Nanobody mutations against holo-[acyl-carrier-protein] synthase

The target was holo-[acyl-carrier-protein] synthase from Bacilli: MIAGLGIDVTDIARIRSAVAHNHHFIDRVLTKQEIEQLEPMSDKRRIEYVAGRFSAKESYSKAYGSGLGSAVRFQDLTIVDNAQGKPVVVSHPFDGNAFVSISHTNDIVMTEVILEQKNRG

The starting nanobody, numbered sequentially like the target, was: EVQLVESGGGLVQPGGSLTLSCAASGFTSSIDLMAWYRQAPGKKRELVAFIFSNGSTSYMDSVKGRFTISRDNAKNSVYLQMNSLRAEDTAVYYCAALDSDENSFSWGQGTLVTVSS

Co-folded model of the target and the binder:
Amino acid sequence: MIAGLGIDVTDIARIRSAVAHNHHFIDRVLTKQEIEQLEPMSDKRRIEYVAGRFSAKESYSKAYGSGLGSAVRFQDLTIVDNAQGKPVVVSHPFDGNAFVSISHTNDIVMTEVILEQKNRG
Amino acid sequence: EVQLVESGGGLVQPGGSLTLSCAASGFTSSIDLMAWYRQAPGKKRELVAFIFSNGSTSYMDSVKGRFTISRDNAKNSVYLQMNSLRAEDTAVYYCAALDSDENSFSWGQGTLVTVSS
């Protein structure tokens, strides 16, 4: 059963500016496991990765129904790329499945999160 | 039916070692990610370590250098070698696995690790 759906569109230029002007932005948005994946990336890929994670965490909070804040925080969510480069939600507060999709152009990132209640009797 | 069965939990003194094992069965395709989570009483479940099918690993900071995750892809098994155990490592440890074609985790029932004098 689908428990929630969230969609977000984020300007990549906004994220690039935030990263350039706020030395703590990446640490605030990403967990340590996500930062480990970021470190070997090129500058272009790094901005896309950070923008994607920012947007996906916004989408998650919308699907959860709370927005980002006390109920769902950036540090409560860990989304890593698997060996094929597909994003996977590995840590999150919802008691169920979380599915994420991330797409971008040169200028924007769009993400979607679906929360699914477990099929249990 | 997909099943994950943990073993190796128990009572150990501080500074001791344990090896946790988890065998996965019933998956129709290859397993992409295997992981260990833990939950101490009154605390939320936290990710301890994960390992992808290509051998890439990641650990939470408090266990780096003390814990080692490994997997045997032929047996669909994941292991957690826990050394230099501390009282704060006391928790129920859960095995989890993600099928490469699925977007959802399968979970074990958990194995209790108690680190106490």
């Amino acid at each position: 059963m689908i428990a929630g759906l969230g969609i977000d569109v984020t300007d990549i230029a906004r994220i690039r500016s935030a990263v350039a002007h706020n030395h703590h932005f990446i640490d605030r948005v990403l967990t340590k496991q996500e930062i480990e994946q970021l470190e070997p990336m090129s500058d272009k890929r790094r901005i896309e990765y950070v923008a994607g994670r920012f947007s996906a965490k916004e989408s998650y909070s919308k699907a959860y129904g709370s927005g980002l804040g006390s109920a769902v925080r950036f540090q409560d969510l860990t989304i890593v790329d698997n060996a094929q480069g597909k994003p996977v939600v590995v840590s999150h507060p919802f008691d169920g499945n979380a599915f994420v999709s991330i797409s971008h152009t040169n200028d924007i990132v769009m993400t979607e999160v679906i929360l699914e209640q477990k099929n249990r009797g | 039916e997909v099943q994950l069965v943990e073993s190796g939990g128990g009572l150990v003194q501080p500074g001791g070692s344990l090896t946790l094992s988890c065998a996965a069965s019933g998956f129709t395709s290859s397993i992409d990610l295997m992981a260990w989570y833990r939950q101490a009483p009154g605390k939320k479940r936290e990710l301890v370590a994960f390992i992808f099918s290509n051998g890439s690993t990641s650990y939470m900071d408090s266990v780096k250098g003390r814990f080692t995750i490994s997997r045997d892809n032929a047996k669909n098994s994941v292991y957690l070698q826990m050394n230099s155990l501390r009282a704060e490592d006391t928790a129920v440890y859960y095995c989890a696995a993600l099928d490469s074609d699925e977007n959802s985790f399968s979970w074990g029932q958990g194995t209790l690790v108690t680190v106490s004098s």

All structures, and every verdict on whether a mutation helped, hurt or left binding alone, were computed rather than measured.

The first mutant, S104K in CDR3, was expected to be a stronger binder than the start. Serine had rested against the target's N97 and F99. Lysine kept both contacts and added a salt bridge to the target's E116, so its length and positive charge probably supplied the gain. This mutant became the working design.

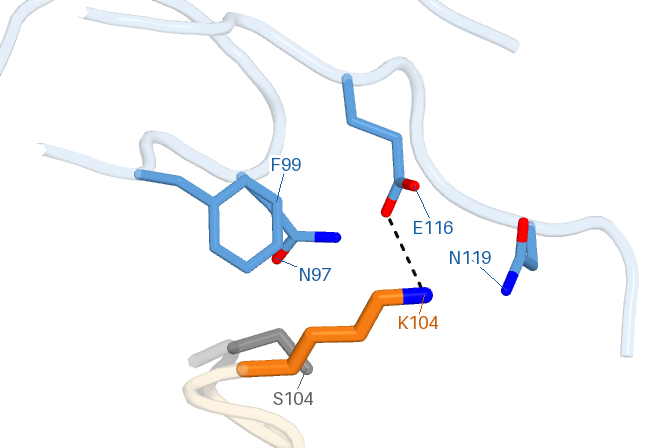
S104K near target N97, F99 and E116, with the old side chain gray, the new one orange and target residues blue. Only one of the repeated predictions is pictured each time, with dashes for its possible hydrogen bonds; the text follows the consensus of the predictions, so the two can differ.

F52V, in CDR2, gave a weaker predicted binder than the working design and was dropped. Phenylalanine had lain against the target's N82, whereas valine met the neighboring loop residue A83 instead. Valine is short and branches close to the backbone, so it may have lacked the reach to cover N82.

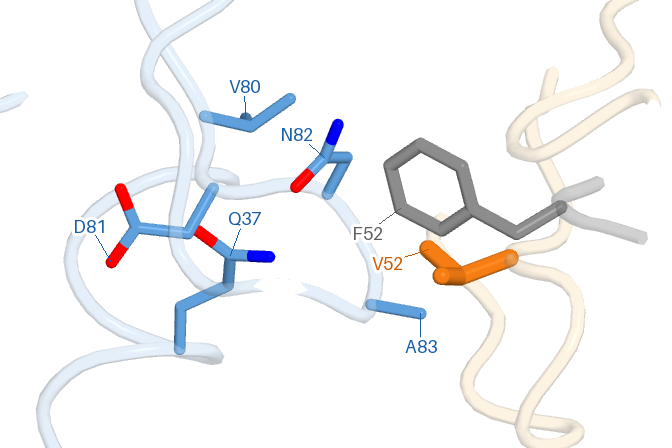
F52V with target D81, N82 and A83.

With F52R, the expectation was a much weaker binder. Where phenylalanine had given a contact with target N82, arginine left no reliable model of the complex. A long, charged side chain may have been hard to accommodate there, though there were no new contacts to confirm it. F52 stayed.

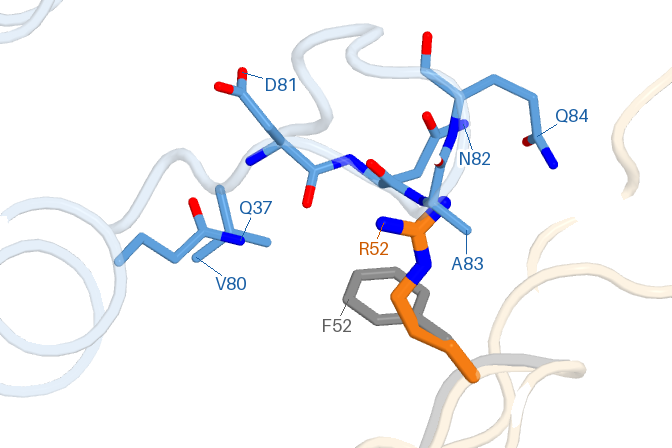
F52R laid onto the working design's pose, near target D81, N82 and A83.

N54W, also in CDR2, was predicted to make a far weaker binder and was discarded. Asparagine had sat against the target's A83, and the tryptophan mutant could not be placed with confidence. The large indole ring plausibly needed more room than this target loop allowed.

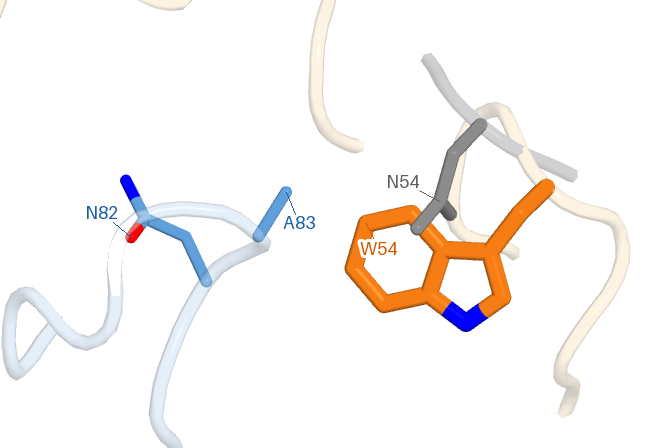
N54W beside target N82 and A83.

The CDR1 mutant D32N was expected to be a much weaker binder. Aspartate had leaned on the target's N82 and hydrogen-bonded to it, while asparagine yielded no convincing bound arrangement. The two side chains are almost the same shape, which suggested that the charge or hydrogen-bond acceptors of the carboxylate mattered. D32 was retained.

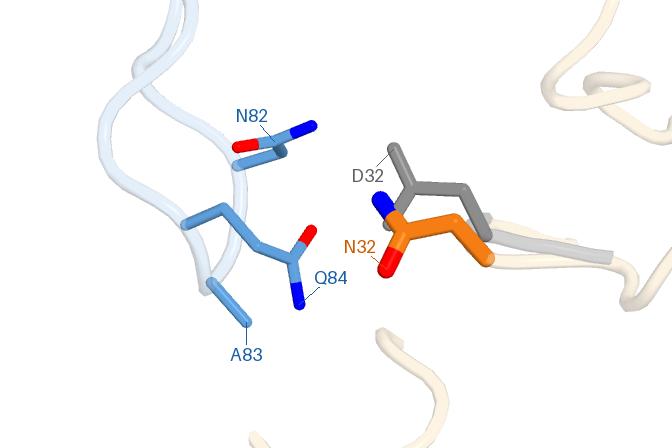
D32N laid onto the working design's pose, with target N82, A83 and Q84.

For S58E in CDR2, the prediction was a far weaker binder. The serine hydroxyl had formed a hydrogen bond with E36 on a target helix, and with glutamate the binding geometry became uncertain. The mutation replaced a small donor with a larger acid next to another acid, so repulsion and crowding were both plausible. Serine stayed.

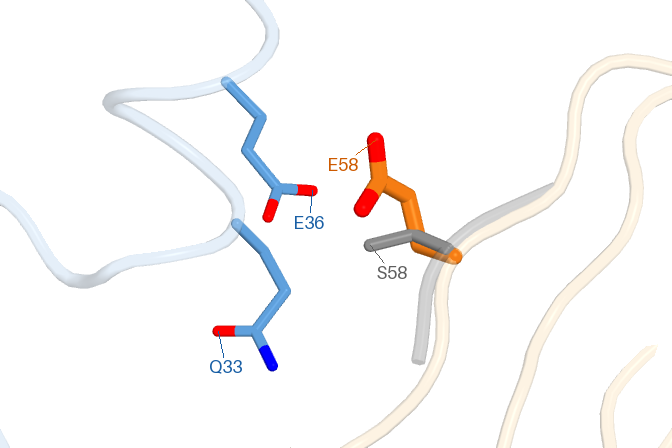
S58E with target Q33 and E36.

L98N, in CDR3, was expected to give a stronger binder. Leucine had pressed against the target's V88, which asparagine only grazed, but several hydrogen bonds appeared elsewhere. The backbone of binder S100 bonded to target K86, binder N103 bonded to the backbone of target P87, and binder D32 traded its bond with target N82 for one with the A83 backbone. The benefit may therefore have come from the way the loops settled. L98N joined S104K in the working design.

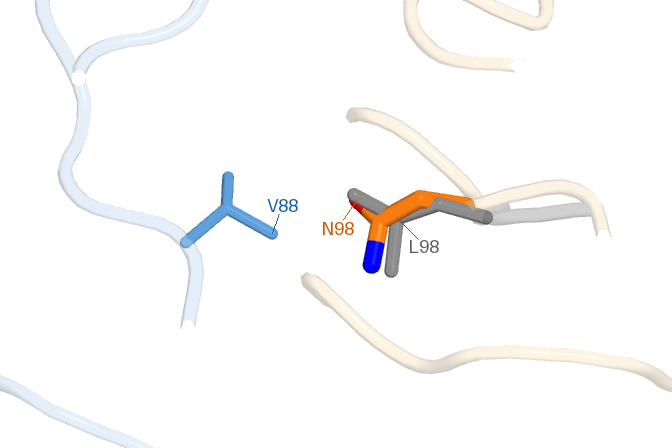
L98N next to target V88.

N98F left predicted binding about the same. Where asparagine had scarcely reached target V88, phenylalanine lay against both V88 and K86, and binder L33 also met V88. The bonds from binder S100 to target K86 and from binder N103 to target P87 disappeared, with N103 instead bonding to K86 and touching target F99. Extra packing seemed to offset the altered hydrogen bonds, so polarity alone could not explain what suited this position. The working design kept N98.

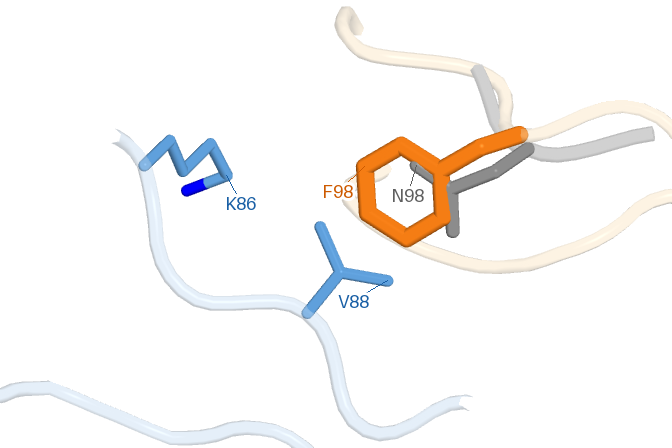
N98F with target K86 and V88.

The CDR2 mutant Y59I was expected to bind about as well as the working design and was not adopted. Tyrosine and isoleucine each only brushed the target's Q33, consistent with a peripheral position. A new contact between binder F50 and target Q33 brought no evident advantage.

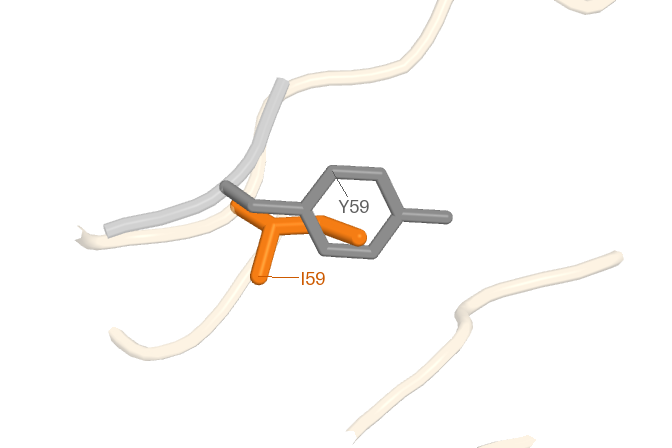
Y59I, with no target residue close enough to be drawn.

A weaker binder was predicted for K104Q. Lysine had contacted the target's N97 and F99 and paired with E116, and glutamine kept only the F99 contact. Binder D32 also shifted its hydrogen bond from target A83 back to N82. Both serine and glutamine had now fared worse than lysine, pointing to a benefit from positive charge, and K104 remained.

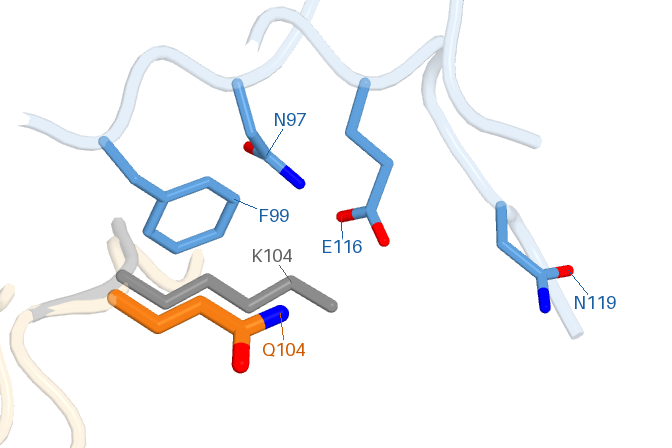
K104Q near target N97, F99 and E116.

F105P, in CDR3, was expected to produce a much weaker binder. The phenyl ring had covered V88 and V90, a hydrophobic patch on a target strand, while proline merely skimmed target N97. Contacts gained by binder D32, F50 and N54 did not compensate. Uncovering the valines was the likely cost, and proline may also have distorted the binder's backbone. F105 was kept.

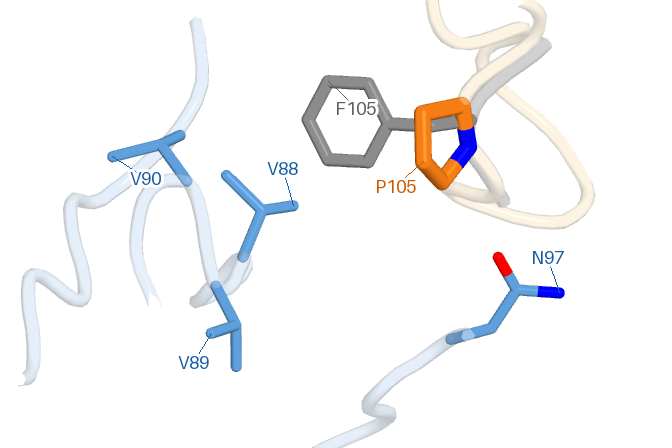
F105P with target V88, V90 and N97.

Nearby, N103S made for a weaker predicted binder and was set aside. Asparagine had rested on target K86 and hydrogen-bonded to the backbone of P87. Serine bonded to K86 instead, binder S100 lost its own bond to that lysine, and binder D32 switched from target A83 to N82. Although binder N54 gained a contact with A83, the shorter serine apparently could not sustain the same network.

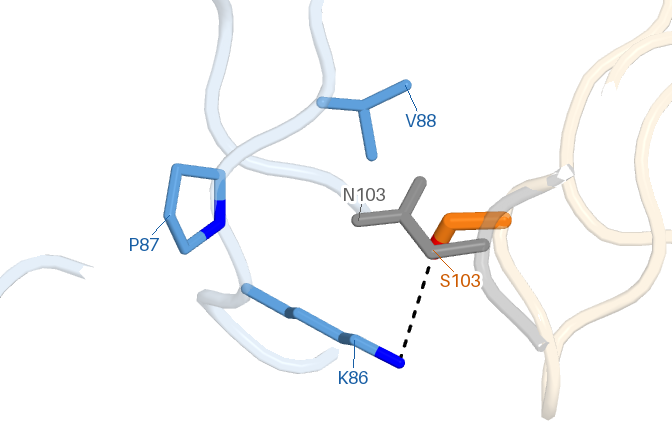
N103S beside target K86, P87 and V88.

S58R was expected to be a far weaker binder. Serine had supplied a hydrogen bond to target E36, and no dependable complex emerged with arginine, even though its charge could in principle complement E36. Since large residues of either charge had failed, limited space was a better explanation than charge alone. S58 stayed in place.

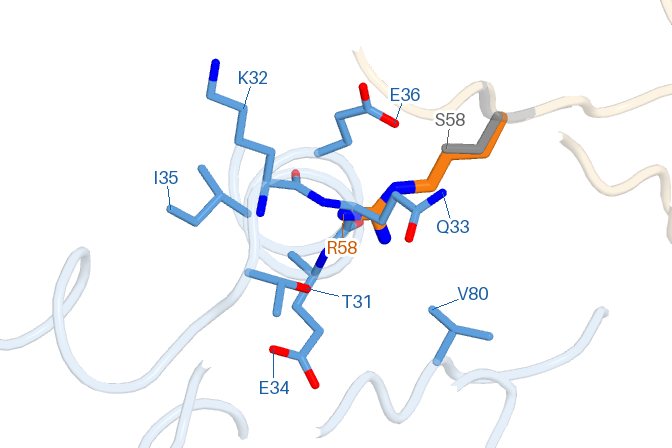
S58R laid onto the working design's pose, near target K32, Q33 and E36.

With F52L, the nanobody was expected to be a much stronger binder. Phenylalanine had contacted target N82, while leucine fitted against both N82 and A83. Binder D32 and N54 also closed in on A83 and binder L33 met target V90, although binder K104 lost its contact with target N97. Leucine probably offered more reach than valine without the bulk of a ring or the charge of arginine. F52L was added to the working design.

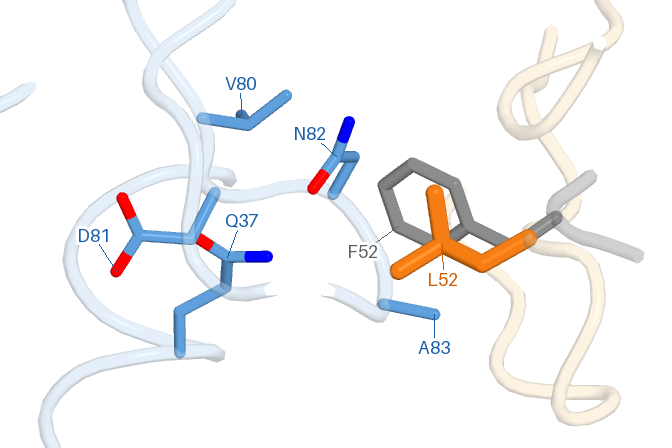
F52L with target D81, N82 and A83.

On that background, D32S gave a much weaker predicted binder and was rejected. Aspartate had nestled against target N82 and A83 and hydrogen-bonded to the A83 backbone. The serine mutant had no trustworthy placement, perhaps because a short, neutral hydroxyl could not stand in for the carboxylate.

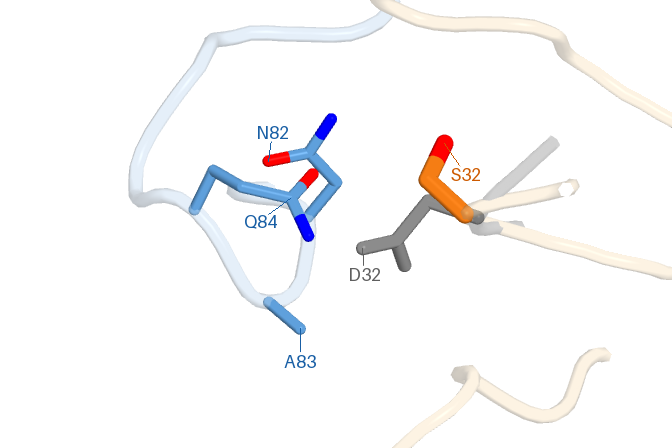
D32S laid onto the working design's pose, beside target N82, A83 and Q84.

The mutant D32M was expected to be a far weaker binder as well. In place of aspartate's hold on target N82 and A83, there was no well-defined complex. Methionine offers packing surface but little hydrogen bonding, and together with asparagine and serine it implied a specific need for aspartate's chemistry. D32 was again retained.

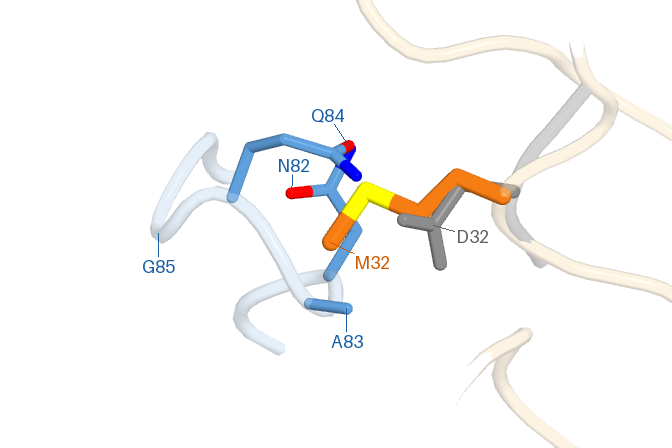
D32M laid onto the working design's pose, near target N82, A83 and Q84.

S53I, in CDR2, made no real difference to predicted binding and was not carried forward. Serine had been at the fringe of target A83 and Q84, and isoleucine only grazed A83. Elsewhere, binder L33 gained a contact with target V88 while binder S58 lost its packing against target Q33, changes that may have balanced out.

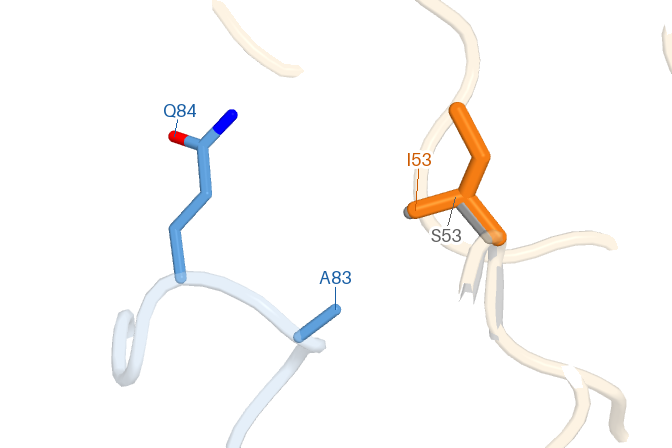
S53I with target A83 and Q84.

An equally good binder, roughly, was expected from E102F in CDR3. Glutamate had hardly touched the target's F99, and phenylalanine did no more. A nearby aromatic partner was evidently not enough to produce useful ring packing, and E102 stayed.

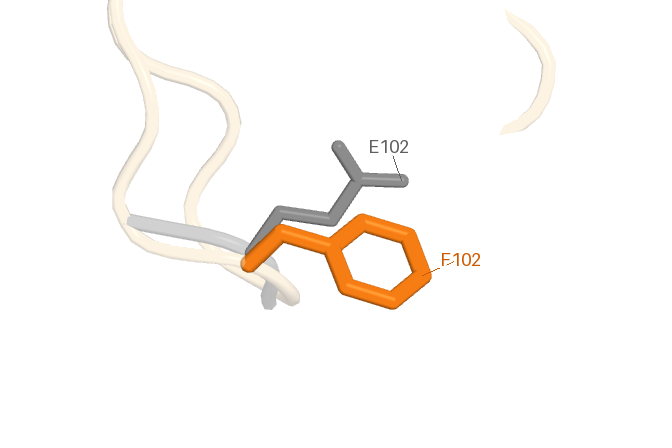
E102F, with no target residue near enough to be shown.

D101L, also in CDR3, was expected to bind much like the working design and was not kept. Both aspartate and leucine made only glancing contact with target K86. The aspartate had formed no salt bridge there, which probably explained why its charge was dispensable.

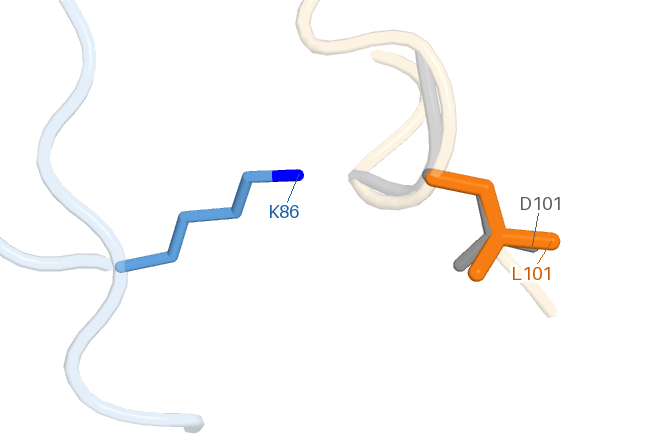
D101L next to target K86.

The best design overall carried F52L, L98N and S104K, and was expected to be a much stronger binder than the start: EVQLVESGGGLVQPGGSLTLSCAASGFTSSIDLMAWYRQAPGKKRELVAFILSNGSTSYMDSVKGRFTISRDNAKNSVYLQMNSLRAEDTAVYYCAANDSDENKFSWGQGTLVTVSS

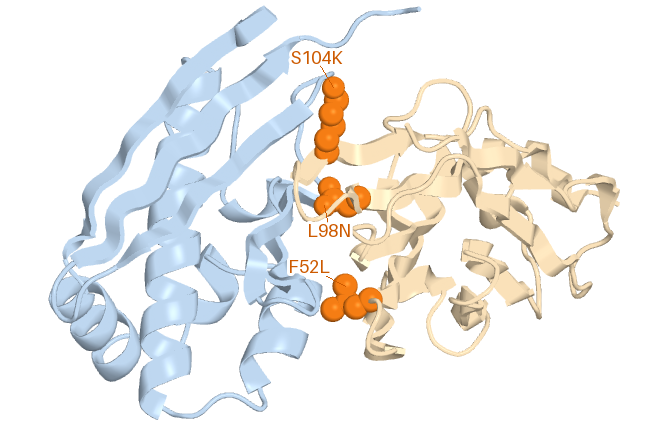
The final complex, with the target pale blue, the binder pale orange and the side chains that differ from the start as orange spheres.

Around the target's N82 and A83, the predictions favored a closely fitted set of binder residues: aspartate at 32 for hydrogen bonding, the medium-sized hydrophobic leucine at 52, and asparagine over tryptophan at 54. Against the target helix, they favored a small serine at 58, bonded to Q33 and E36. Binder D61 and K64 formed salt bridges with target K32 and E36, and binder Y37, L47 and F50 contacted the target strands, but none of these was varied.

In CDR3, the predictions favored phenylalanine at 105 over the target's V88 and V90, asparagine at 103 to reach the P87 backbone, and lysine at 104 beside target F99, although its salt bridge to E116 was not seen in the final model. Position 98 did about equally well with asparagine or phenylalanine, and the peripheral positions 53, 59, 101 and 102 accepted hydrophobic replacements without benefit. The changes to avoid were removing the carboxylate at 32, valine or arginine at 52, large side chains at 54 or 58, shortening 103, neutralizing 104, and proline at 105.